Q: What chemical problem does this site on IcaR, the biofilm operon regulator of Staphylococcus aureus, pose for a nanobody?

A: The surface is mostly helical, with aromatic and sulfur-containing side chains lying among charges of both signs. A binder has to cover the greasy parts while finding partners for the polar groups it takes out of water. All structures and binding effects here are model predictions, so experiments might show something different.

Q: Here are both chains, numbered sequentially rather than by an antibody scheme.

Target: MKDKIIDNAITLFSEKGYDGTTLDDIAKSVNIKKASLYYHFDSKKSIYEQSVKCCFDYLNNIIMMNQNKSNYSIDALYQFLFEFIFDIEERYIRMYVQLSNTPEEFSGNIYGQIQDLNQSLSKEIAKFYDESKIKMTKEDFQNLILLFLESWYLKASFSQKFGAVEESKSQFKDEVYSLLNIFLKK

Starting nanobody: EVQLVESGGGVVQPGGSLRLSCAASGFADDPQFMYWYRQAAGIERELIASIFLGRRTQYVDSVKGRFTISRDNSENTMYLQMNSLRAEDTGLYYCAASAFGGPNFFGSPNYWGQGTLVTVSS

This is the structural model for those sequences.
């Protein structure tokens, strides 16, 4: 039951934010009484904190699933970035974007989780770096790929809202290979 | 006490199939993640499949399309259906789990089974 409550709460918080979601909304989403939520969670705050943590844990799991890759080519980089943006459920991207509206009481914890995710991403991105093929330092490469990912979370969130996801995937492909053309040594 | 117990390992020929089971007990709530790992001789354990909140599955490239992770709705058992087995799939297969509210995700799963051996040979 706890997993069903969190799964539905992620959807609600991703659409409406913390303040826009009520305990009644959450209870209705899993067909239980509001009082029954308290068997599993102490408060709406607890549900939100665990929902946010679950979203970051899911994103970190994608990184962990990539760690046994035998090939760190440029095509493998494209596939990793595509999977991280488009092969996940849209609500996780919406939740990440929605965090900009989080109440102040959650800001420190959420910022810490963003920093932890960026460290995990930087380590995995570093495995794609090849000094003989890439014009810039490893650190600059990592930072530019991270900036690209964050930009695309916002763009993907907009394309979901406006029904343009397939066009967005095509644009993503064009942009990745344009960036690669800039980065690669001739 | 949390326990994860794997079963269903064995010897099969290349191209064959096996279904692994992981019986879970002692959890206060359903796990946030359940995983299958495998370990070939002389190599560290490698994550091969995960299931998030009992529904969302993920796979490493080497097993995509051949292996299916699933969870029974009676919710104490996870499965790994392994099809089109190859010699390189030989190894010790572990069930693992991460509970809600556990430590930050940078480490290994909180709970581990003892493993079940899969051997793929002619």
């Amino acid at each position: 039951m706890k997993d069903k409550i969190i799964d539905n709460a992620i959807t609600l918080f991703s659409e409406k934010g913390y303040d826009g979601t009520t305990l009644d909304d959450i209870a209705k989403s899993v067909n239980i009484k509001k009082a029954s939520l308290y068997y599993h969670f102490d408060s709406k705050k607890s549900i939100y904190e665990q929902s946010v943590k679950c979203c970051f844990d899911y994103l970190n799991n994608i990184i962990m699933m990539n760690q046994n890759k035998s090939n760190y080519s440029i095509d493998a980089l494209y596939q990793f970035l595509f999977e991280f943006i488009f092969d996940i459920e849209e609500r996780y991207i919406r939740m990440y974007v929605q965090l900009s509206n989080t109440p102040e009481e959650f800001s420190g914890n959420i910022y810490g989780q963003i920093q932890d995710l960026n460290q995990s991403l930087s380590k995995e991105i570093a495995k794609f770096y090849d000094e003989s093929k890439i014009k810039m330092t490893k650190e600059d490469f990592q930072n530019l790929i991270l900036l690209f990912l964050e930009s695309w979370y916002l763009k993907a969130s907009f394309s979901q809202k406006f029904g343009a996801v397939e066009e967005s995937k095509s644009q993503f492909k064009d942009e990745v290979y344009s960036l690669l053309n800039i980065f690669l040594k001739k | 006490e949390v326990q994860l117990v794997e079963s269903g390992g064995g010897v099969v020929q290349p191209g064959g199939s096996l279904r692994l089971s992981c019986a879970a007990s002692g959890f206060a709530d359903d796990p946030q993640f359940m995983y299958w790992y495998r370990q070939a001789a002389g190599i560290e354990r490698e994550l091969i499949a995960s299931i998030f909140l009992g529904r969302r599955t993920q796979y490493v490239d080497s097993v995509k399309g051949r292996f299916t992770i699933s969870r029974d709705n009676s919710e104490n058992t996870m499965y790994l259906q392994m099809n089109s087995l190859r010699a390189e799939d030989t190894g010790l297969y572990y069930c693992a789990a991460s509970a809600f509210g556990g430590p930050n995700f940078f480490g290994s799963p909180n709970y581990w089974g003892q493993g079940t051996l899969v051997t793929v040979s002619s």

What does R56T+S98N+F100L do?

A: Predicted affinity rises, and this becomes the baseline, the design that the next step builds on. In CDR2, R56 hydrogen-bonds to target Y58 and the D87 backbone. The shorter T56 still rests against Y58 but bonds to target E89 and Y92.

In CDR3, F100 lies against target K2, D3, I6 and C54, whereas L100 reaches only K2. Position 98 has no stable contact either way. Meanwhile, binder D30 gains hydrogen bonds to the backbone of target M1, K2 and D3. A smaller residue at 100 may let it settle there, though the replacements cannot be credited separately.

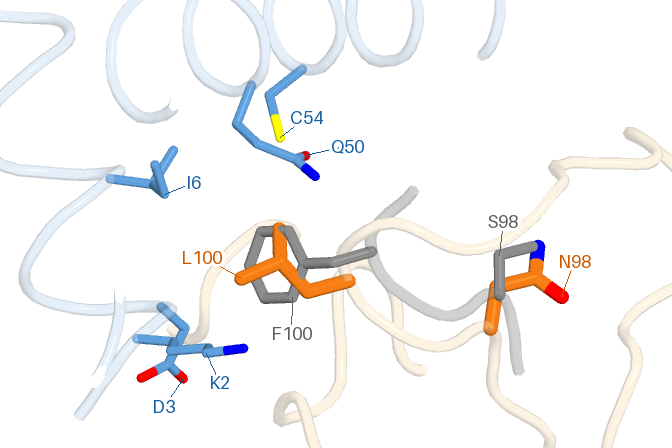
F100L and S98N are shown with old side chains in gray, new ones in orange, and target K2, D3, I6, Q50 and C54 in blue. In every panel, a dashed line is a polar contact in that particular model; the discussion ignores those that don't recur across predictions.

Q: What about F52I+G101A+G102S?

A: It is a large predicted loss, so the baseline stays. Beforehand, F52 in CDR2 nestles against target C54, Y58 and Y92, while in CDR3, G101 grazes target Q50 and the G102 backbone bonds to target K53. The variant has no reliable modelled placement, so lost aromatic packing is only a possible cause.

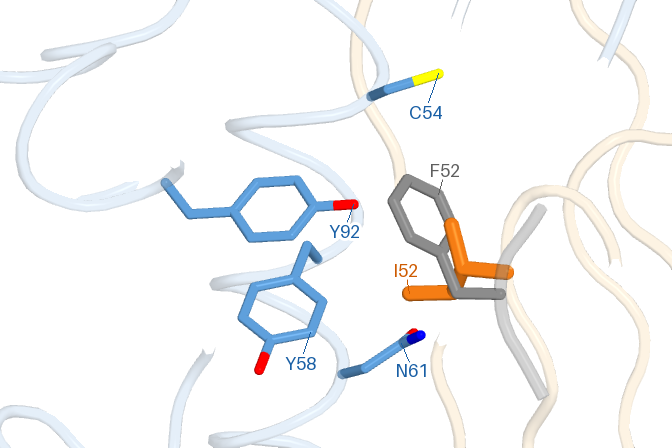
F52I is shown with target C54, Y58, N61 and Y92.

Q: And D30Q+T56M+G107V?

A: It underperforms badly in silico and is dropped. It removes the D30 carboxylate facing the target's N-terminus and the T56 hydroxyl that bonds to target E89 and Y92, and adds bulk where G107 skims target M64. Any of these could matter, but the new complex is too uncertain to interpret.

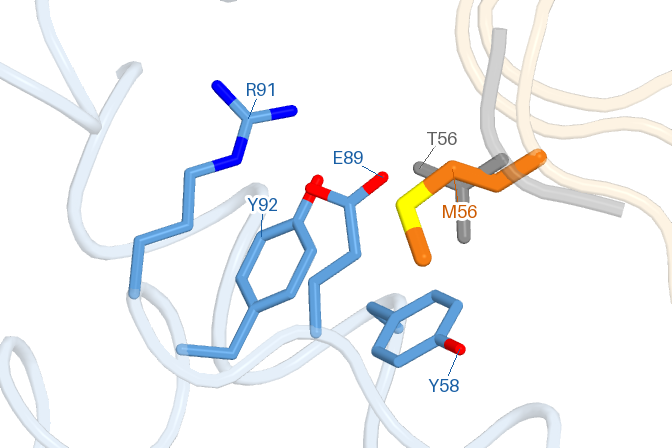
T56M is shown with target Y58, E89, R91 and Y92.

Q: How does A99S+G102S+F106G fare?

A: The modelled interface improves, giving a new baseline. Within CDR3, position 99 stays off the target, and S102 keeps the backbone bond to target K53. F106 lies across target D57, N60, N61 and M64, the patch that binder F105 covers in the starting design, while G106 only brushes M64. The contacts do not explain the gain, though glycine might relieve strain in the loop.

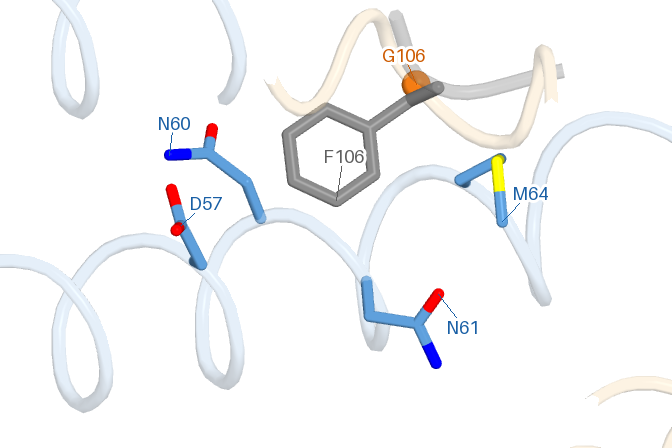
F106G is shown with target D57, N60, N61 and M64.

Q: What happens with A28F+G101A+F105T?

A: It is predicted to bind more weakly and is not kept. Position 28 in CDR1 has no lasting contact, and A101 grazes target Q50 as glycine does. Unlike the baseline's disengaged F105, T105 leans on target D57 and bonds to its backbone. Binder L100 and P103 also gain backbone bonds to target Q50 and K53, respectively. These added contacts leave the loss unexplained.

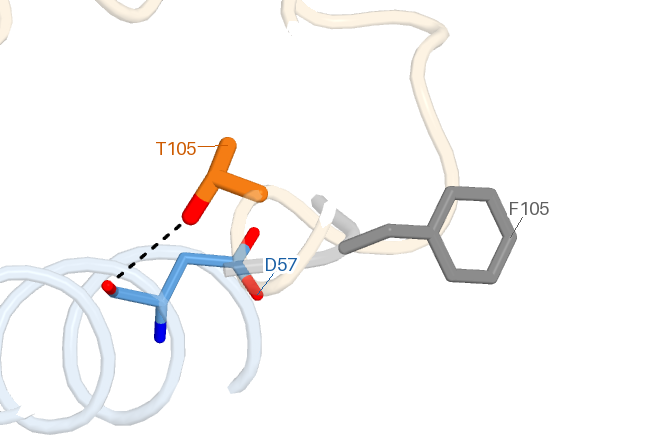
F105T is shown with target D57, the old binder laid onto the new pose.

Q: And A28F+P103S+F105T+N110D?

A: This is a slight predicted gain, and it becomes the baseline. S103 and T105 make glancing contact with target K53 and D57, respectively, where their predecessors have no steady contact. Positions 28 and 110 remain unengaged. Since the previous step shares A28F+F105T, the difference lies in keeping G101, adding P103S+N110D, or both, perhaps through the shape of CDR3.

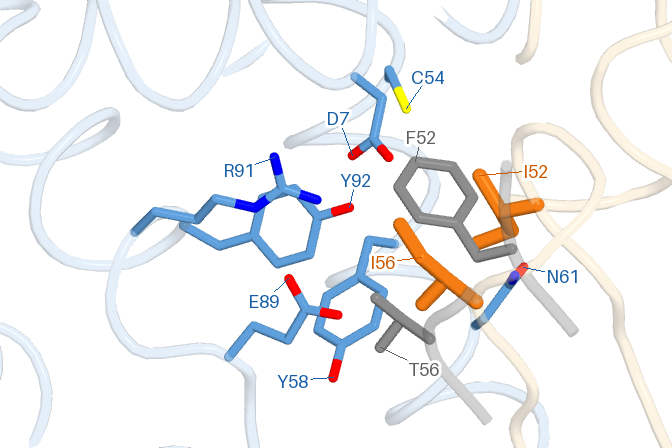
T56I and F52I are shown with target D7, C54, Y58, N61, E89, R91 and Y92.

Q: Going back to the baseline that carries A99S+G102S+F106G and still has A28, what does A28G+P31V+F52I+T56I do?

A: Predicted affinity falls sharply, and none of it is carried forward. Binder A28 has no stable contact and P31 only skims target D3, but F52 supplies aromatic packing and T56 bonds to target E89 and Y92. Isoleucine offers neither ring nor hydroxyl, which makes the CDR2 replacements plausible causes, although no dependable bound structure emerges. The design with A28F+P103S+F105T+N110D is the baseline from here.

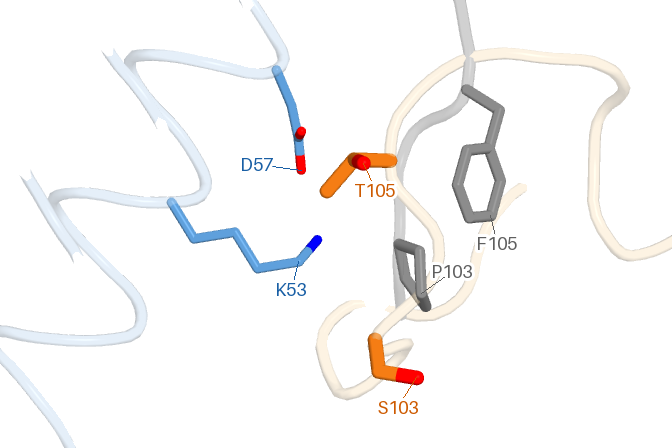
F105T and P103S are shown with target K53 and D57, the old binder laid onto the new pose.

Q: What does F28Q+F33Q+Q58W+S103D do?

A: The modelled interface deteriorates severely, and the baseline holds. In CDR1, Q33 trades the ring's packing on target D57 and N61 for a hydrogen bond to N61. In CDR2, Q58 touches target Y58 and bonds to N61, whereas W58 meets target M65 and E83. Contacts at 28 and 103 are unchanged.

Binder L53 and R55 gain some packing, but binder L47, S50 and D61 lose their polar links to target N68, N61 and K69, respectively. The bulky tryptophan may be displacing that flank.

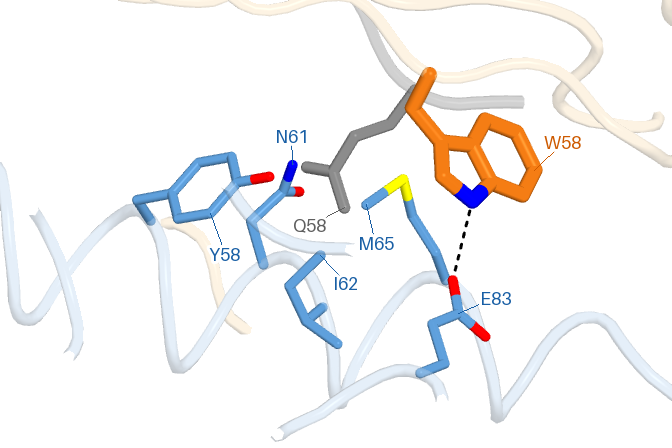
Q58W is shown with target Y58, N61, I62, M65 and E83.

Q: How about D30Y+R55W+L100M?

A: It is predicted to bind far more weakly and is set aside. Y30 still touches target D3 but lacks aspartate's bonds to the N-terminal backbone. In CDR2, W55 packs against and hydrogen-bonds to target D7, giving up arginine's salt bridges to D7 and E89. M100 contacts target D3 and Q50 instead of K2 and D3. The lost polar interactions probably outweigh any relief from the like charges that D30 and R55 face in target D3 and R91.

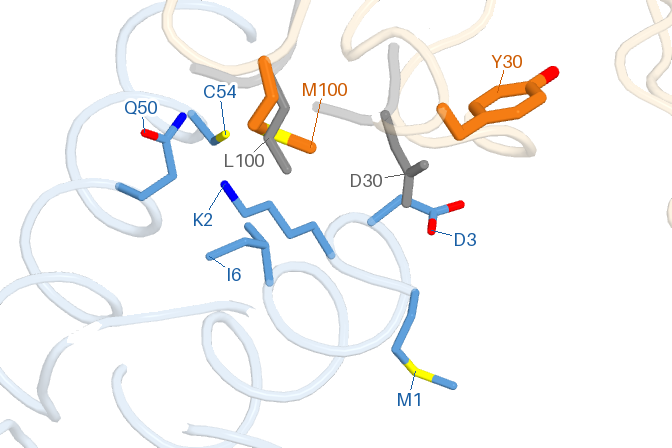
L100M and D30Y are shown with target M1, K2, D3, I6, Q50 and C54.

Q: And Q32K+Q58T+L100V?

A: The predicted loss is large, leaving the baseline in place. In CDR1, K32 turns a hydrogen bond with target D57 into a salt bridge, but brings positive charge near target K53. T58 touches target I62 and M65 without glutamine's bond to N61. V100 loses hold of target K2 and D3, and binder D30 loses its bonds to the target backbone. Modest gains at binder Y35 and L53 apparently cannot compensate.

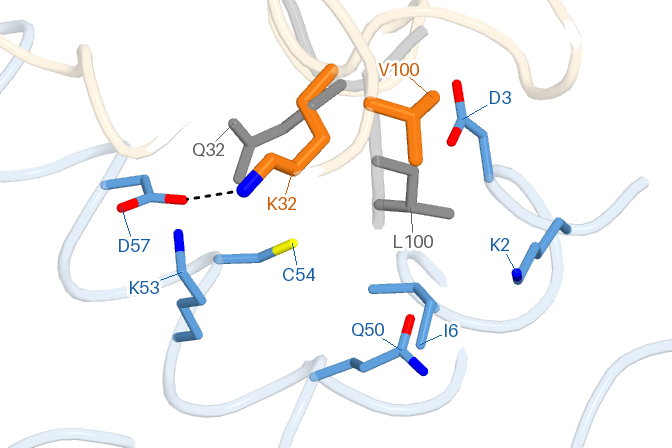
Q32K and L100V are shown with target K2, D3, K53, C54 and D57.

Q: What comes of F52I+T56K+L100F?

A: It strongly underperforms in silico and is discarded. I52 retains target Y58 but loses C54 and Y92. K56 forms a salt bridge with target E89 in place of a hydrogen bond, and F100 adds target I6 and Q50 to leucine's contacts. Binder D30 again loses its N-terminal bonds, which the starting design with F100 also lacks. That suggests extra bulk at 100 can disturb a neighbour's fit.

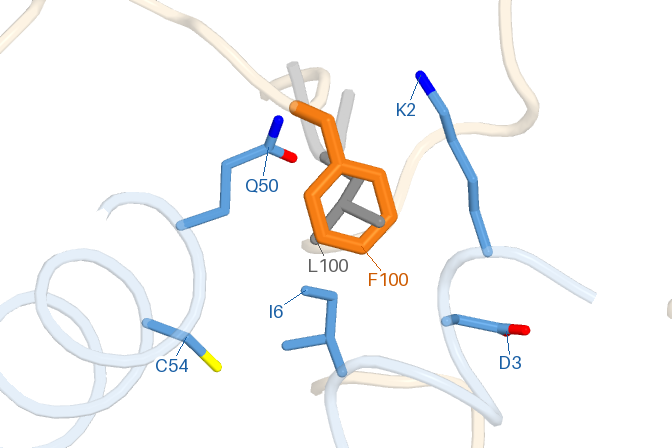
L100F is shown with target K2, D3, I6, Q50 and C54.

Q: What about Q32W+S103T+T105N?

A: Predicted affinity falls steeply, so nothing is kept. W32 stays on target C54 and reaches D3 and I6, abandoning glutamine's bond to D57. T103 loses a light touch on target K53, and N105 bonds to target D116 instead of grazing D57. Binder D30's bonds to the target backbone vanish, possibly because the large ring crowds that corner.

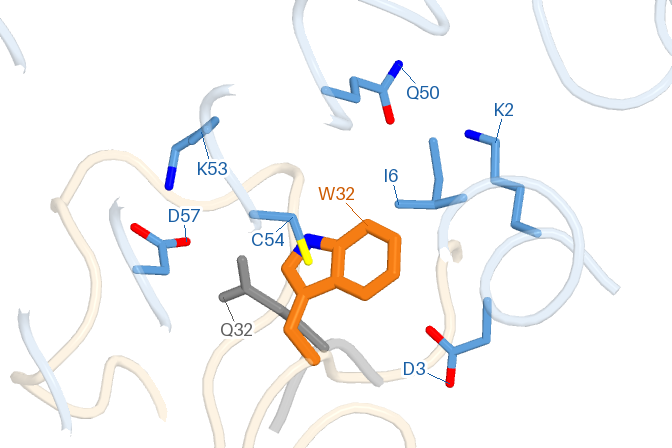
Q32W is shown with target D3, I6, K53, C54 and D57.

Q: How does F52Y+R55W+Q58L+G107F turn out?

A: It brings a heavy predicted loss and is not adopted. The replacements add a hydroxyl to the packed F52 ring, remove R55's charge and Q58's amide, and put a ring near target M64. With no trustworthy model of the new complex, their effects cannot be traced.

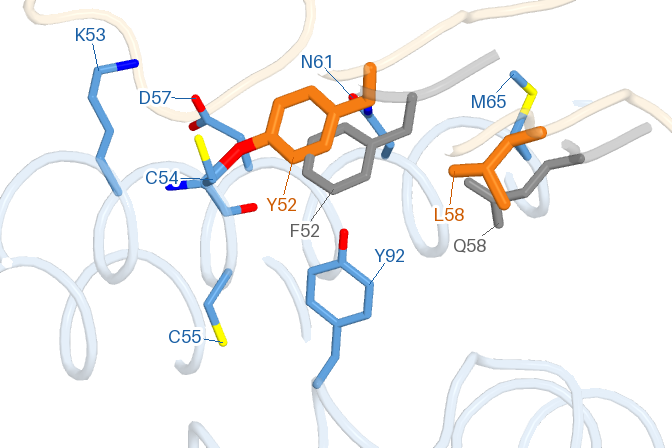
F52Y and Q58L are shown with target C54, D57, N61, M65 and Y92.

Q: And Q32Y+F52I+T56I+S103D?

A: The modelled interface deteriorates greatly, and the baseline stands. Y32 keeps the bond to target D57 and adds one to K53, while D103 loses touch with K53. I52 again holds only target Y58, and I56 packs more widely but cannot hydrogen-bond to target E89. Binder D30 also loses its N-terminal bonds. Extra packing by binder L53 and L100 seems a poor substitute.

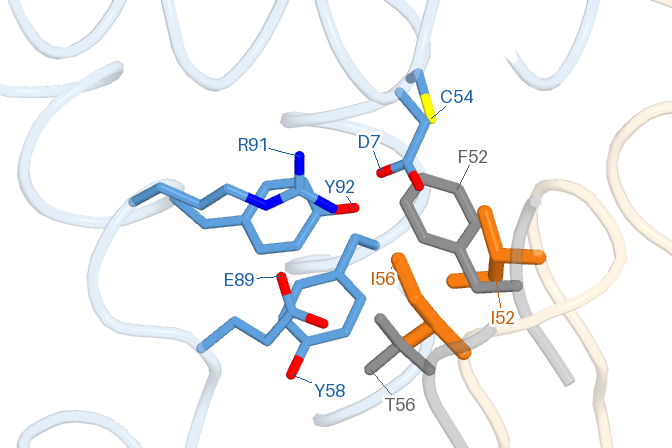
T56I and F52I are shown with target C54, Y58, E89 and Y92.

Q: Which design comes out best overall?

A: The one combining R56T+S98N+F100L, A99S+G102S+F106G and A28F+P103S+F105T+N110D. It is predicted to bind far more tightly than the start, with a confidently modelled interface.

Final nanobody: EVQLVESGGGVVQPGGSLRLSCAASGFFDDPQFMYWYRQAAGIERELIASIFLGRTTQYVDSVKGRFTISRDNSENTMYLQMNSLRAEDTGLYYCAANSLGSSNTGGSPDYWGQGTLVTVSS

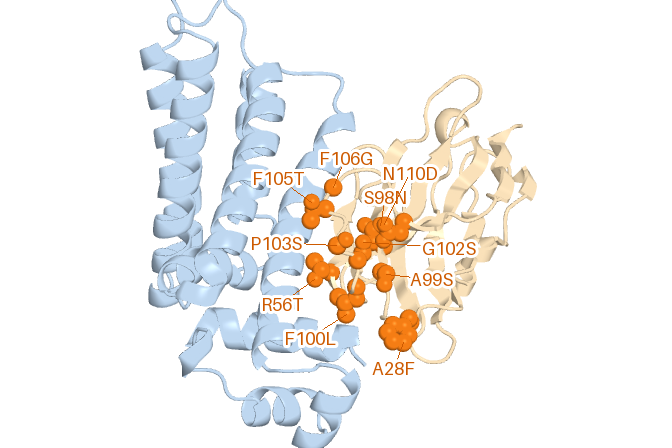
The whole final complex is shown with the target in pale blue, the binder in pale orange and side chains that differ from the start as orange spheres.

Q: What does this target want from a binder?

A: The predictions favor an aromatic anchor surrounded by well-matched polar groups, although no step isolates a single replacement. Binder F52 covers target C54, Y58 and Y92, and every step that changes it is a large predicted loss. Nearby, the models prefer positive R55 for target D7 and E89, the small hydroxyl of T56 for E89, and the amides of Q32 and Q58 for target D57 and N61.

At the target's N-terminus, they favor binder D30, whose carboxylate suits the exposed backbone amides at the start of a helix, alongside a medium-sized L100. Binder F33 and framework L47 add packing, while D29, D61, K64 and R71 supply salt bridges. CDR3 holds target K53 through backbone bonds and needs no ring at 105 or 106.

The predictions argue against bulky aromatics at 30, 32, 55 or 58, and against trading established hydrogen bonds for extra packing or a new salt bridge.